# Designing a minibinder against an IS66 transposase domain

A binder for this site has to cover a greasy strip of helix surface while accommodating the charged side chains along its edges. Burying nonpolar groups is favorable, but burying a charge without a partner is costly. The target is a transposase IS66 zinc-finger binding domain-containing protein from Thioalkalivibrio, possibly just one domain of it. All structures here are models, and every effect on binding is a prediction drawn from them.

Target sequence: MTAHVCRQCSADVSVLRLDRVEGENSGIHVTIEGLPVLDCSNGHRRFPTPDFPLEFIRHLVESEALDGVTPAVQKGLFRKRLLCPACGKELSSVAEDRRNGRAHVAVPEGDPVAVEVIVPLYRCPACDKQASEPESGLQRDVMQAVANAFRSAEIPPG

Starting binder: MEELTEEDLELAREMIETLYGIPLKGSRPKEIYGLSPEEFKELIKRLAKIAKEVVRLFKRKFRR

Predicted starting complex, target first:
């Protein structure tokens, strides 16, 4: 790691791996095991690098954590509808299933961290295929779930 | 291949604001990271580049 003293209080810092950190948003659930943080004797936590939060998301998307998820198509001017990407029929209004994706996500130094992402799935009544919420919403909700996990670990947002 | 729309650029901005707790609109103190105004500006430029790439990666992953 690059820093030896806390920028807030000048106490020594060390790398701490957090056993389990969780975040949720809109049914998306993210679990991170072994999340690295810099920790000082006064309890100030920081990410290992300034780029870490964004690089973590980048590595998460590059991993298999979201493989096999198929976003719904959203249509409608007056009432937004979620449509099956395969056949175009309207999906169920309730997500009765979930896709559980697991991956190891690279971090700057040391072993990768284990991550689990749970994504709600909507079923097409016509062809029985399943889809997640539309892509842009999925991006927002995954990012927010990860941010919520970081916040639960009390790493200062700024 | 894929050009970013205005919506995509907004997603990139939202990503930075949410993950870092930094309002990119309006002026706020720089004490968050102990950075000078110039260092903070350089950080935001670097983060914007990464965030745009993340949005592109999301779009690519789901274009099947």
């Amino acid at each position: 790691m690059t820093a030896h003293v806390c920028r807030q209080c000048s106490a020594d810092v060390s790398v701490l791996r957090l056993d389990r950190v969780e975040g949720e948003n809109s049914g998306i659930h993210v679990t991170i095991e072994g999340l690295p943080v810099l920790d000082c004797s006064n309890g100030h936590r920081r990410f290992p690098t300034p780029d870490f939060p964004l690089e973590f998301i980048r590595h998460l998307v590059e991993s298999e954590a979201l493989d096999g998820v198929t976003p719904a198509v959203q249509k409608g001017l007056f009432r937004k509808r979620l449509l099956c990407p395969a056949c175009g029929k309207e999906l169920s209004s309730v997500a009765e299933d979930r896709r559980n994706g697991r991956a190891h996500v690279a971090v700057p130094e040391g072993d990768p961290v284990a991550v689990e992402v749970i994504v709600p799935l909507y079923r097409c009544p016509a062809c029985d295929k399943q889809a997640s919420e539309p892509e842009s919403g999925l991006q927002r909700d995954v990012m927010q779930a990860v941010a919520n996990a970081f916040r639960s670990a009390e790493i200062p947002p700024g | 291949m894929e050009e970013l729309t205005e919506e995509d650029l907004e997603l990139a901005r939202e990503m930075i604001e949410t993950l870092y707790g930094i309002p990119l609109k309006g002026s706020r103190p720089k004490e968050i990271y102990g950075l000078s105004p110039e260092e903070f500006k350089e950080l935001i430029k670097r983060l914007a580049k990464i965030a745009k790439e993340v949005v592109r990666l999301f779009k690519r992953k789901f274009r099947r």

The 64-residue binder presents mainly its first and third helices to the target. Mutations always refer to the binder, and each design is built on and compared with the running best, initially the starting sequence.

## 1. E6K and V54I

Binder Glu6 has no steady contact, while Val54 in helix 3 rests on the target's Arg58. Predicted binding is unchanged, and neither mutation is kept. Lys6 stays clear of the target, and the larger isoleucine also reaches target Leu54 and Ile57. Extra contact does not automatically pay.

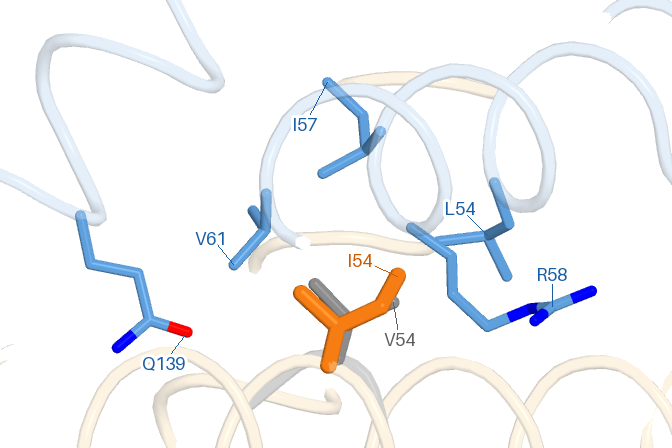
V54I near target Leu54, Ile57 and Arg58, with the old side chain gray, the new one orange and target residues blue. Dashes in these pictures mark polar contacts in a single prediction; the text counts only contacts that most of the models share.

## 2. A51V and F58Q

In helix 3, binder Ala51 touches target Leu54, and Phe58 lies against target Val61, Leu66, Gln139 and Val142. The pair is predicted to diminish binding and is dropped. Valine keeps the same partner; glutamine gains a backbone hydrogen bond with Gln139 but loses Leu66 and Val142. A polar amide may suit this greasy patch poorly, though valine could also be responsible.

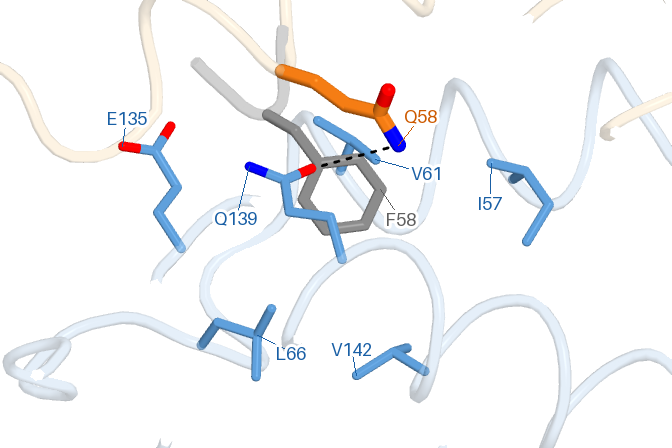
F58Q among target Val61, Leu66, Gln139 and Val142.

## 3. L43Y and F58M

Binder Leu43 grazes the target's Pro50, and Phe58 occupies the patch around target Val61. This design scores level with the running best, which stands. Tyrosine remains marginal, while methionine keeps target Val61 and Gln139 but gives up Leu66 and Val142. Position 58 apparently does not require a ring.

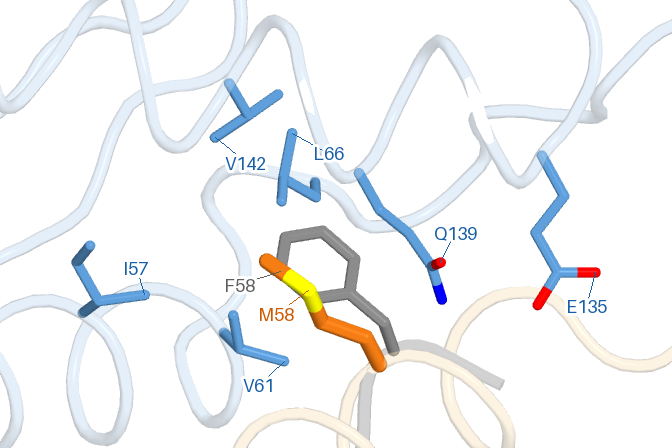
F58M with target Val61, Leu66, Gln139 and Val142.

## 4. R46K and V55I

Binder Arg46 forms a salt bridge with target Asp51, and Val55 only brushes target Gln139. The predicted effect is neutral, so both mutations are set aside. Lysine preserves the bridge and isoleucine stays peripheral, suggesting that either positive side chain can serve at 46.

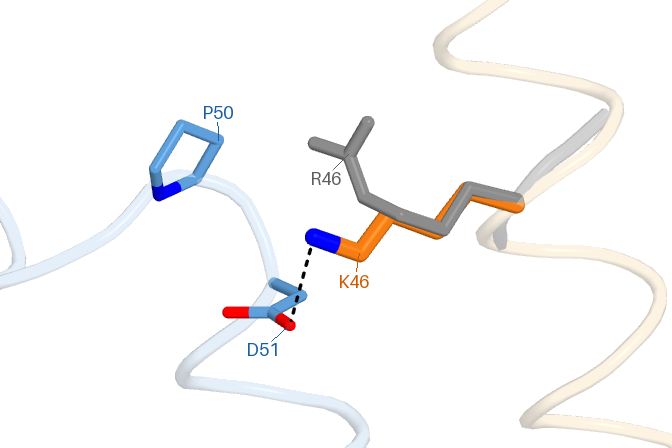
R46K beside target Pro50 and Asp51.

## 5. L19V and F58L

Binder Leu19, in helix 1, contacts target Pro53, Leu54, Met143, Ala147 and Phe150; Phe58 covers target Val61, Leu66, Gln139 and Val142. Together the mutations are predicted to boost binding, and both enter the running best.

Val19 touches only target Pro53 and Ile57, and Leu58 only Val61 and Gln139. Elsewhere, binder Tyr20 gains target Pro157, and binder Val54 gains Ile57. Smaller nonpolar side chains may let the helices settle differently, but neither mutation can be credited alone.

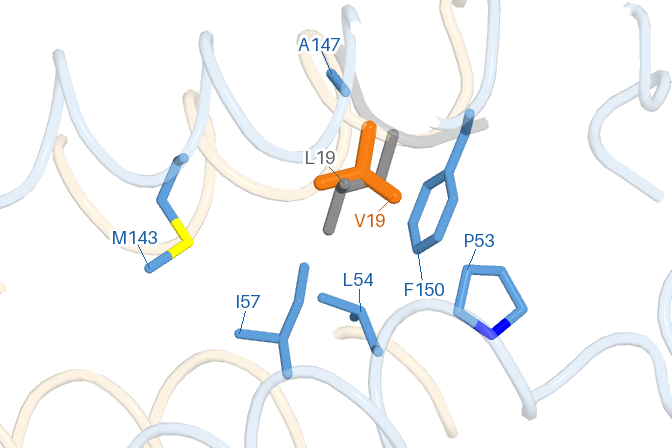
L19V near target Pro53, Ile57, Met143 and Phe150.

## 6. E7R and L57Y

Binder Glu7 skims target Ser136, and Leu57 leans on target Glu62. Predicted binding is reduced, and the pair is discarded. Arg7 brings a positive charge near the target's Arg140. Tyr57 adds target Val61, but binder Lys61 loses its hydrogen bond to that residue's backbone. Repulsion, the bulky ring or both could be responsible.

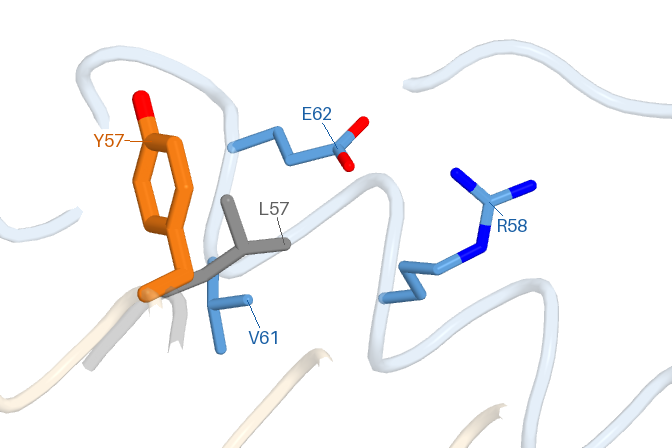
L57Y alongside target Arg58, Val61 and Glu62.

## 7. L11H and L47Y

Binder Leu11 packs against target Arg140, and Leu47 against target Leu54. The changes are predicted to destabilize the complex and are not retained. Histidine hydrogen-bonds to Arg140, and tyrosine to the backbone of target Pro50. Such bonds replace bonds to water, so they may not repay the loss of two well-fitting leucines.

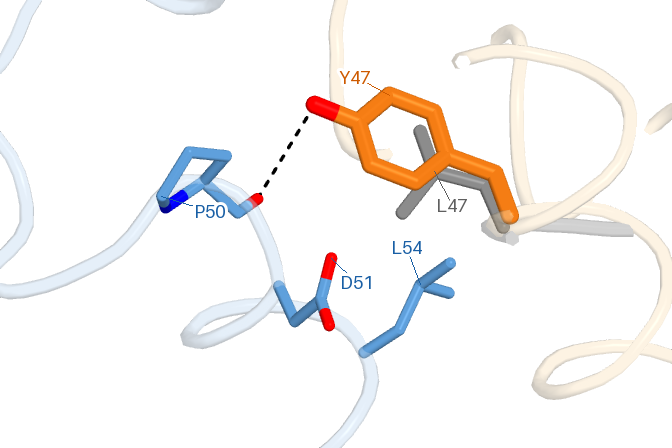
L47Y with target Pro50, Asp51 and Leu54.

## 8. L35Y and A51V

Binder Leu35, in a loop, hardly reaches target Arg7, and Ala51 now only grazes target Leu54. The design scores far below the running best and is abandoned. Tyr35 rests on target Arg7 and Pro50, Val51 remains marginal, and binder Met15 loses Leu54.

These contacts do not explain so large a drop. A51V also appeared in design 2, so a branched side chain here may disturb the binder's own packing.

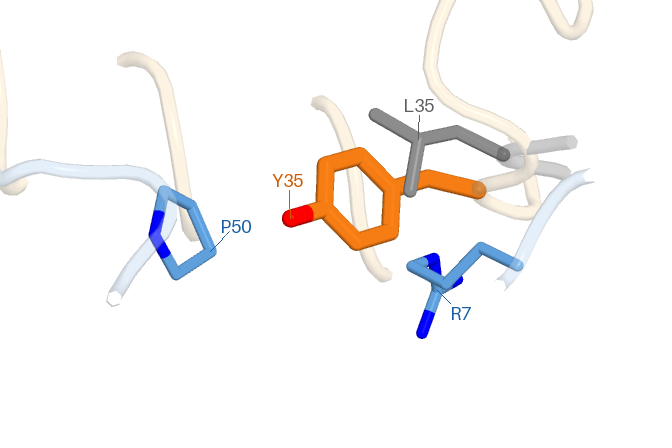
L35Y near target Arg7 and Pro50.

## 9. R46N and L47F

Binder Arg46 pairs with target Asp51, while its neighbor Leu47 sits on target Leu54. The predicted effect is negative, leaving the running best in place. Neutral asparagine loses the salt bridge, and phenylalanine spreads across target Pro50, Asp51 and Leu54. The missing charge is a plausible cause, since lysine was tolerated, but this is also another setback involving a ring at 47.

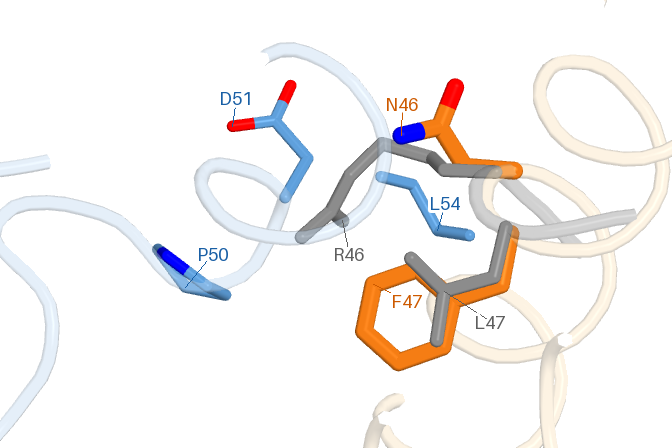
R46N and L47F beside target Pro50, Asp51 and Leu54.

## 10. E14Q and L35M

Binder Glu14 makes a salt bridge with target Arg140, and Leu35 lies at the fringe near target Arg7. Predicted binding holds steady, and neither change is adopted. Glutamine gives up the bridge, while methionine finds target Pro50. The bridge may be worth little, as is common near solvent, unless methionine offsets its loss.

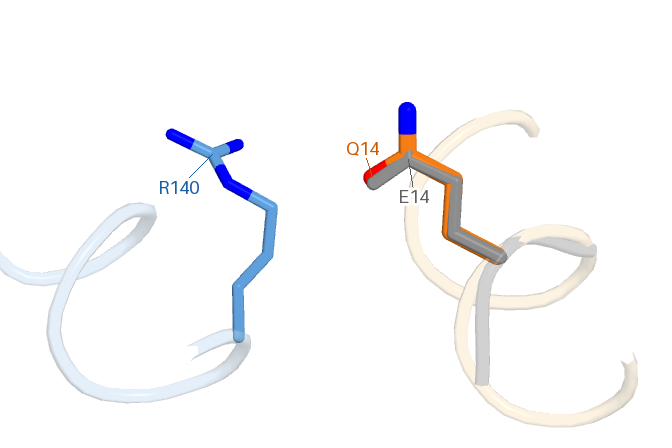
E14Q next to target Arg140.

## 11. L43W and K59E

Binder Leu43 now contacts target Pro50, while Lys59 only brushes target Glu135 and Gln139. The design scores about the same as the running best, which is retained. Tryptophan adds a hydrogen bond to target Asp51, and Glu59 makes a backbone one with Glu135. Meanwhile binder Leu11 and Glu14 lose target Arg140, so gains and losses may cancel.

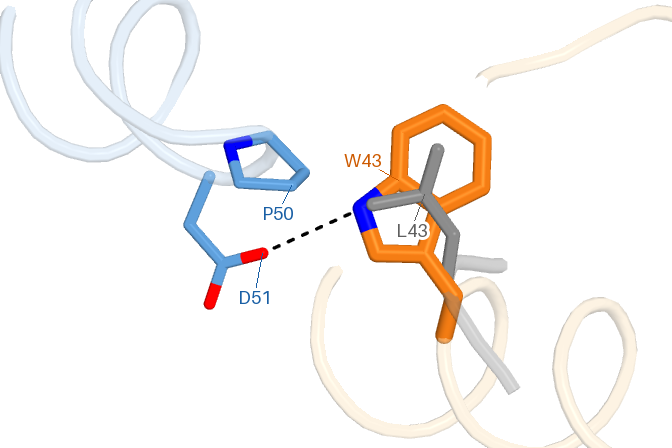
L43W against target Pro50 and Asp51.

## 12. E7Q and Y20R

Binder Glu7 is barely in reach of target Ser136. Tyr20 hydrogen-bonds to the backbone of target Pro50 and lies against Pro53, Leu54 and Pro157. These mutations are predicted to diminish binding and are left behind.

Gln7 stays marginal. Arg20 keeps the Pro50 bond and adds bonds to target Gly158, but loses Leu54 and Pro157. A flexible, charged chain probably covers this nonpolar surface less well than a ring.

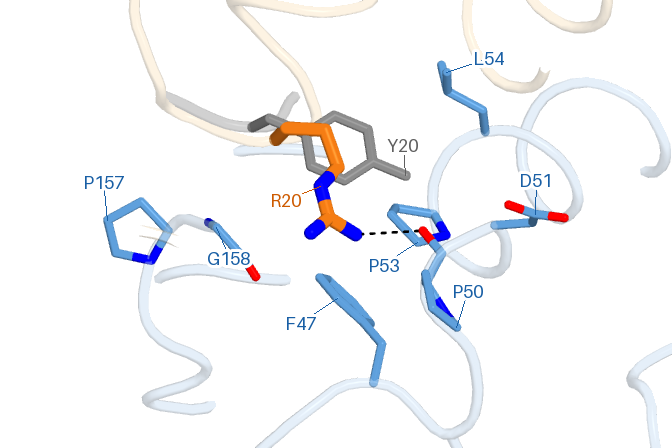
Y20R among target Pro50, Pro53, Leu54, Pro157 and Gly158.

## 13. L57Y and K61M

Binder Leu57 touches target Glu62. Lys61 hydrogen-bonds to the backbones of target Val61 and Ser63, packs against Val61 and Leu66, and forms a salt bridge with Asp67. Predicted binding is sharply reduced, and the design is rejected.

Methionine retains only Leu66, while tyrosine again adds Val61. The drop exceeds that of design 6, which shared L57Y, suggesting that the lysine's amino group matters: methionine can replace neither its charge nor its hydrogen bonds.

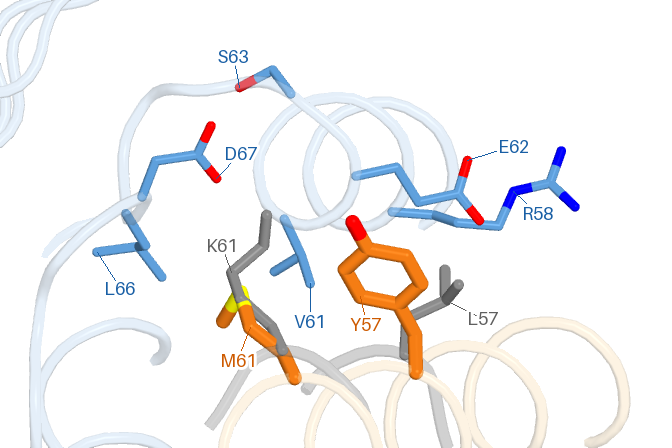
L57Y and K61M near target Val61, Glu62, Ser63, Leu66 and Asp67.

## 14. V54I and F62L

Binder Val54 contacts target Ile57 and Arg58, and Phe62 sits among target Val69, Pro71, Glu135 and Leu138. The predicted effect is negligible, so the running best stays. Isoleucine keeps both partners, and leucine loses only Glu135. Preserving the nonpolar contacts seems sufficient.

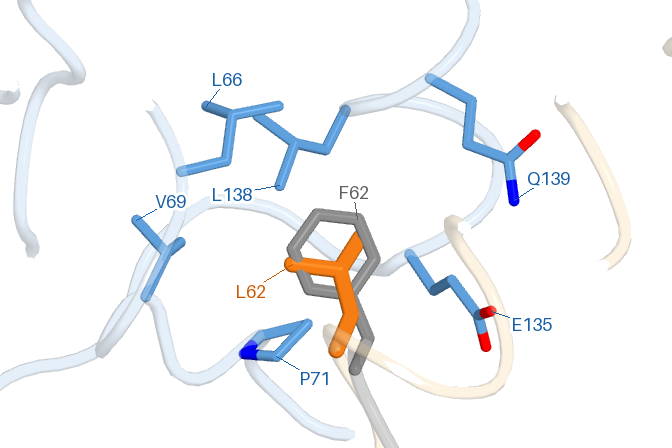
F62L among target Val69, Pro71, Glu135 and Leu138.

## 15. L11F and L35Y

Binder Leu11 rests on target Arg140, and Leu35 lies just at the edge of target Arg7. Predicted binding is unchanged, and the pair is not carried forward. Phe11 adds target Gln139, and Tyr35 again contacts Arg7 and Pro50. Since tyrosine is tolerated here, A51V becomes the likelier cause of the drop in design 8.

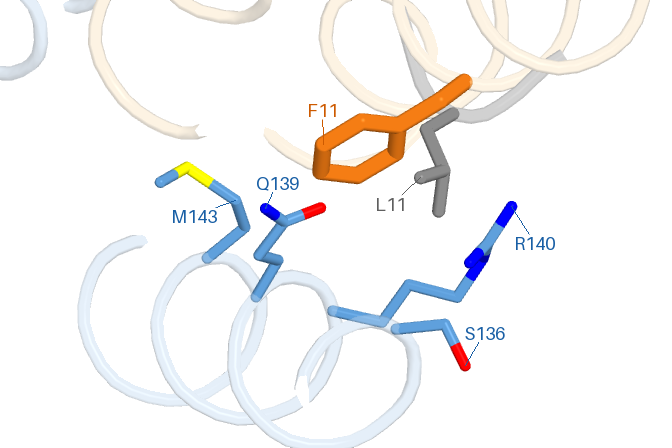
L11F beside target Gln139 and Arg140.

## 16. K49E and F62L

Binder Lys49 has no lasting target contact, while Phe62 fills the patch around target Val69 and Leu138. The design scores on a par with the running best and does not replace it. Glu49 remains out of contact, which probably makes the charge reversal harmless. Leu62 again holds target Val69, Pro71 and Leu138.

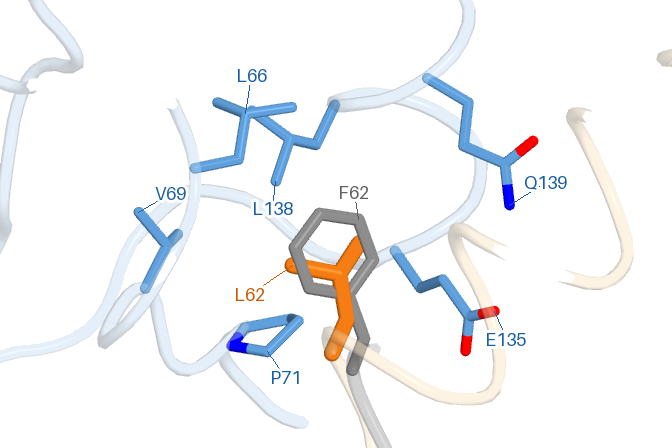
F62L with target Val69, Pro71 and Leu138.

## 17. L11F and Y33F

Binder Leu11 lies on target Arg140, and Tyr33, in helix 2, makes no consistent contact. The combination is predicted to stabilize the complex and becomes the running best.

Phe11 again spans target Gln139 and Arg140. Phe33 now packs against target Pro50, Pro157 and Gly158, and binder Ile22 also reaches Pro157. Removing the hydroxyl may let the ring nestle between the prolines. L11F brought no gain in design 15, so Y33F is the likelier contributor, although it is not tested alone.

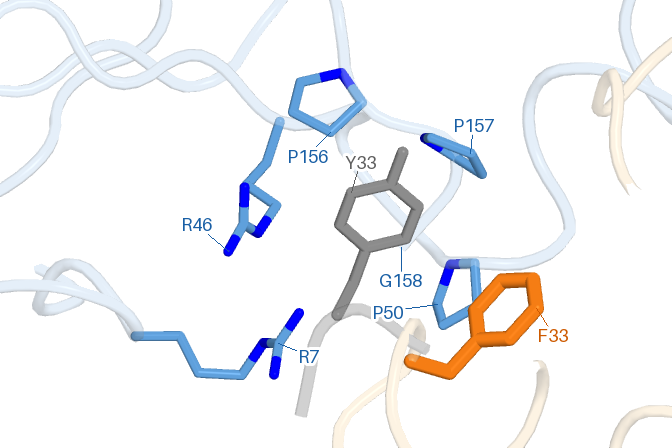
Y33F near target Pro50, Pro157 and Gly158.

## 18. V19L and Y20R

Binder Val19 touches target Pro53 and Ile57; Tyr20 bonds to the backbone of target Pro50 and covers Pro53 and Pro157. The predicted effect is negative, and both mutations are dropped. Leu19 reaches further, including to target Met143 and Ala147, but Arg20, Ile22 and Phe33 of the binder are all left without Pro157. As in design 12, arginine may disrupt packing at this proline, though leucine could share the blame.

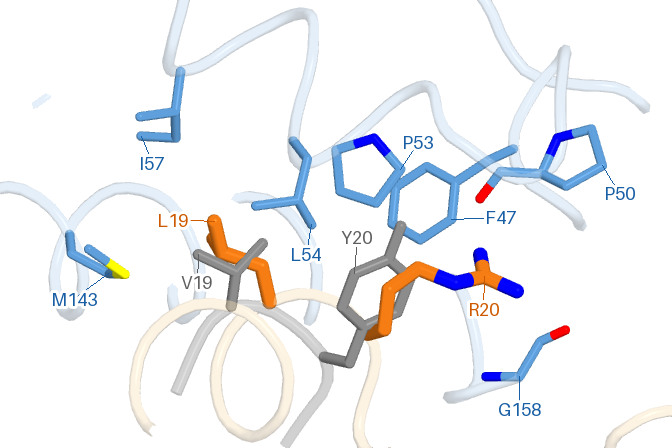
V19L and Y20R with target Pro50, Pro53, Ile57, Met143 and Gly158.

## What this target wants from a binder

The overall best is design 17, which carries L11F, L19V, Y33F and F58L. It scores above the starting binder, and its interface is modeled with confidence.

Final binder: MEELTEEDLEFAREMIETVYGIPLKGSRPKEIFGLSPEEFKELIKRLAKIAKEVVRLLKRKFRR

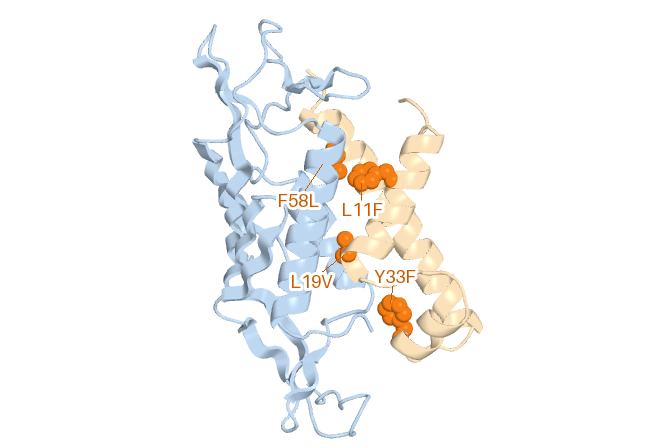
The final complex, with the target pale blue, the binder pale orange and side chains that differ from the start as orange spheres.

The predictions favor a nonpolar core of moderately sized side chains. Binder Met15, Val19, Leu47, Ile50, Val54 and Leu58 cover the target helix from Pro53 to Val61. At one end, binder Tyr20 and Phe33 set their rings against the target's prolines. At the other, phenylalanine or leucine at binder 62 covers target Val69, Pro71 and Leu138. Either also serves at binder 11, against target Arg140.

Among polar contacts, the models favor binder Lys61, which engages target Asp67 and nearby backbone, and arginine or lysine at binder 46, opposite target Asp51. The salt bridge from binder Glu14 appears more dispensable.

Because mutations came in pairs, the warnings are inferences. On the binder, the predictions argue most against valine at 51 and losing lysine at 61. They also disfavor arginine at 20, rings at 47 and tyrosine at 57, and more tentatively arginine at 7, histidine at 11 and glutamine at 58. Throughout, a side chain's fit to its surroundings appears to matter more than how many neighbors it touches.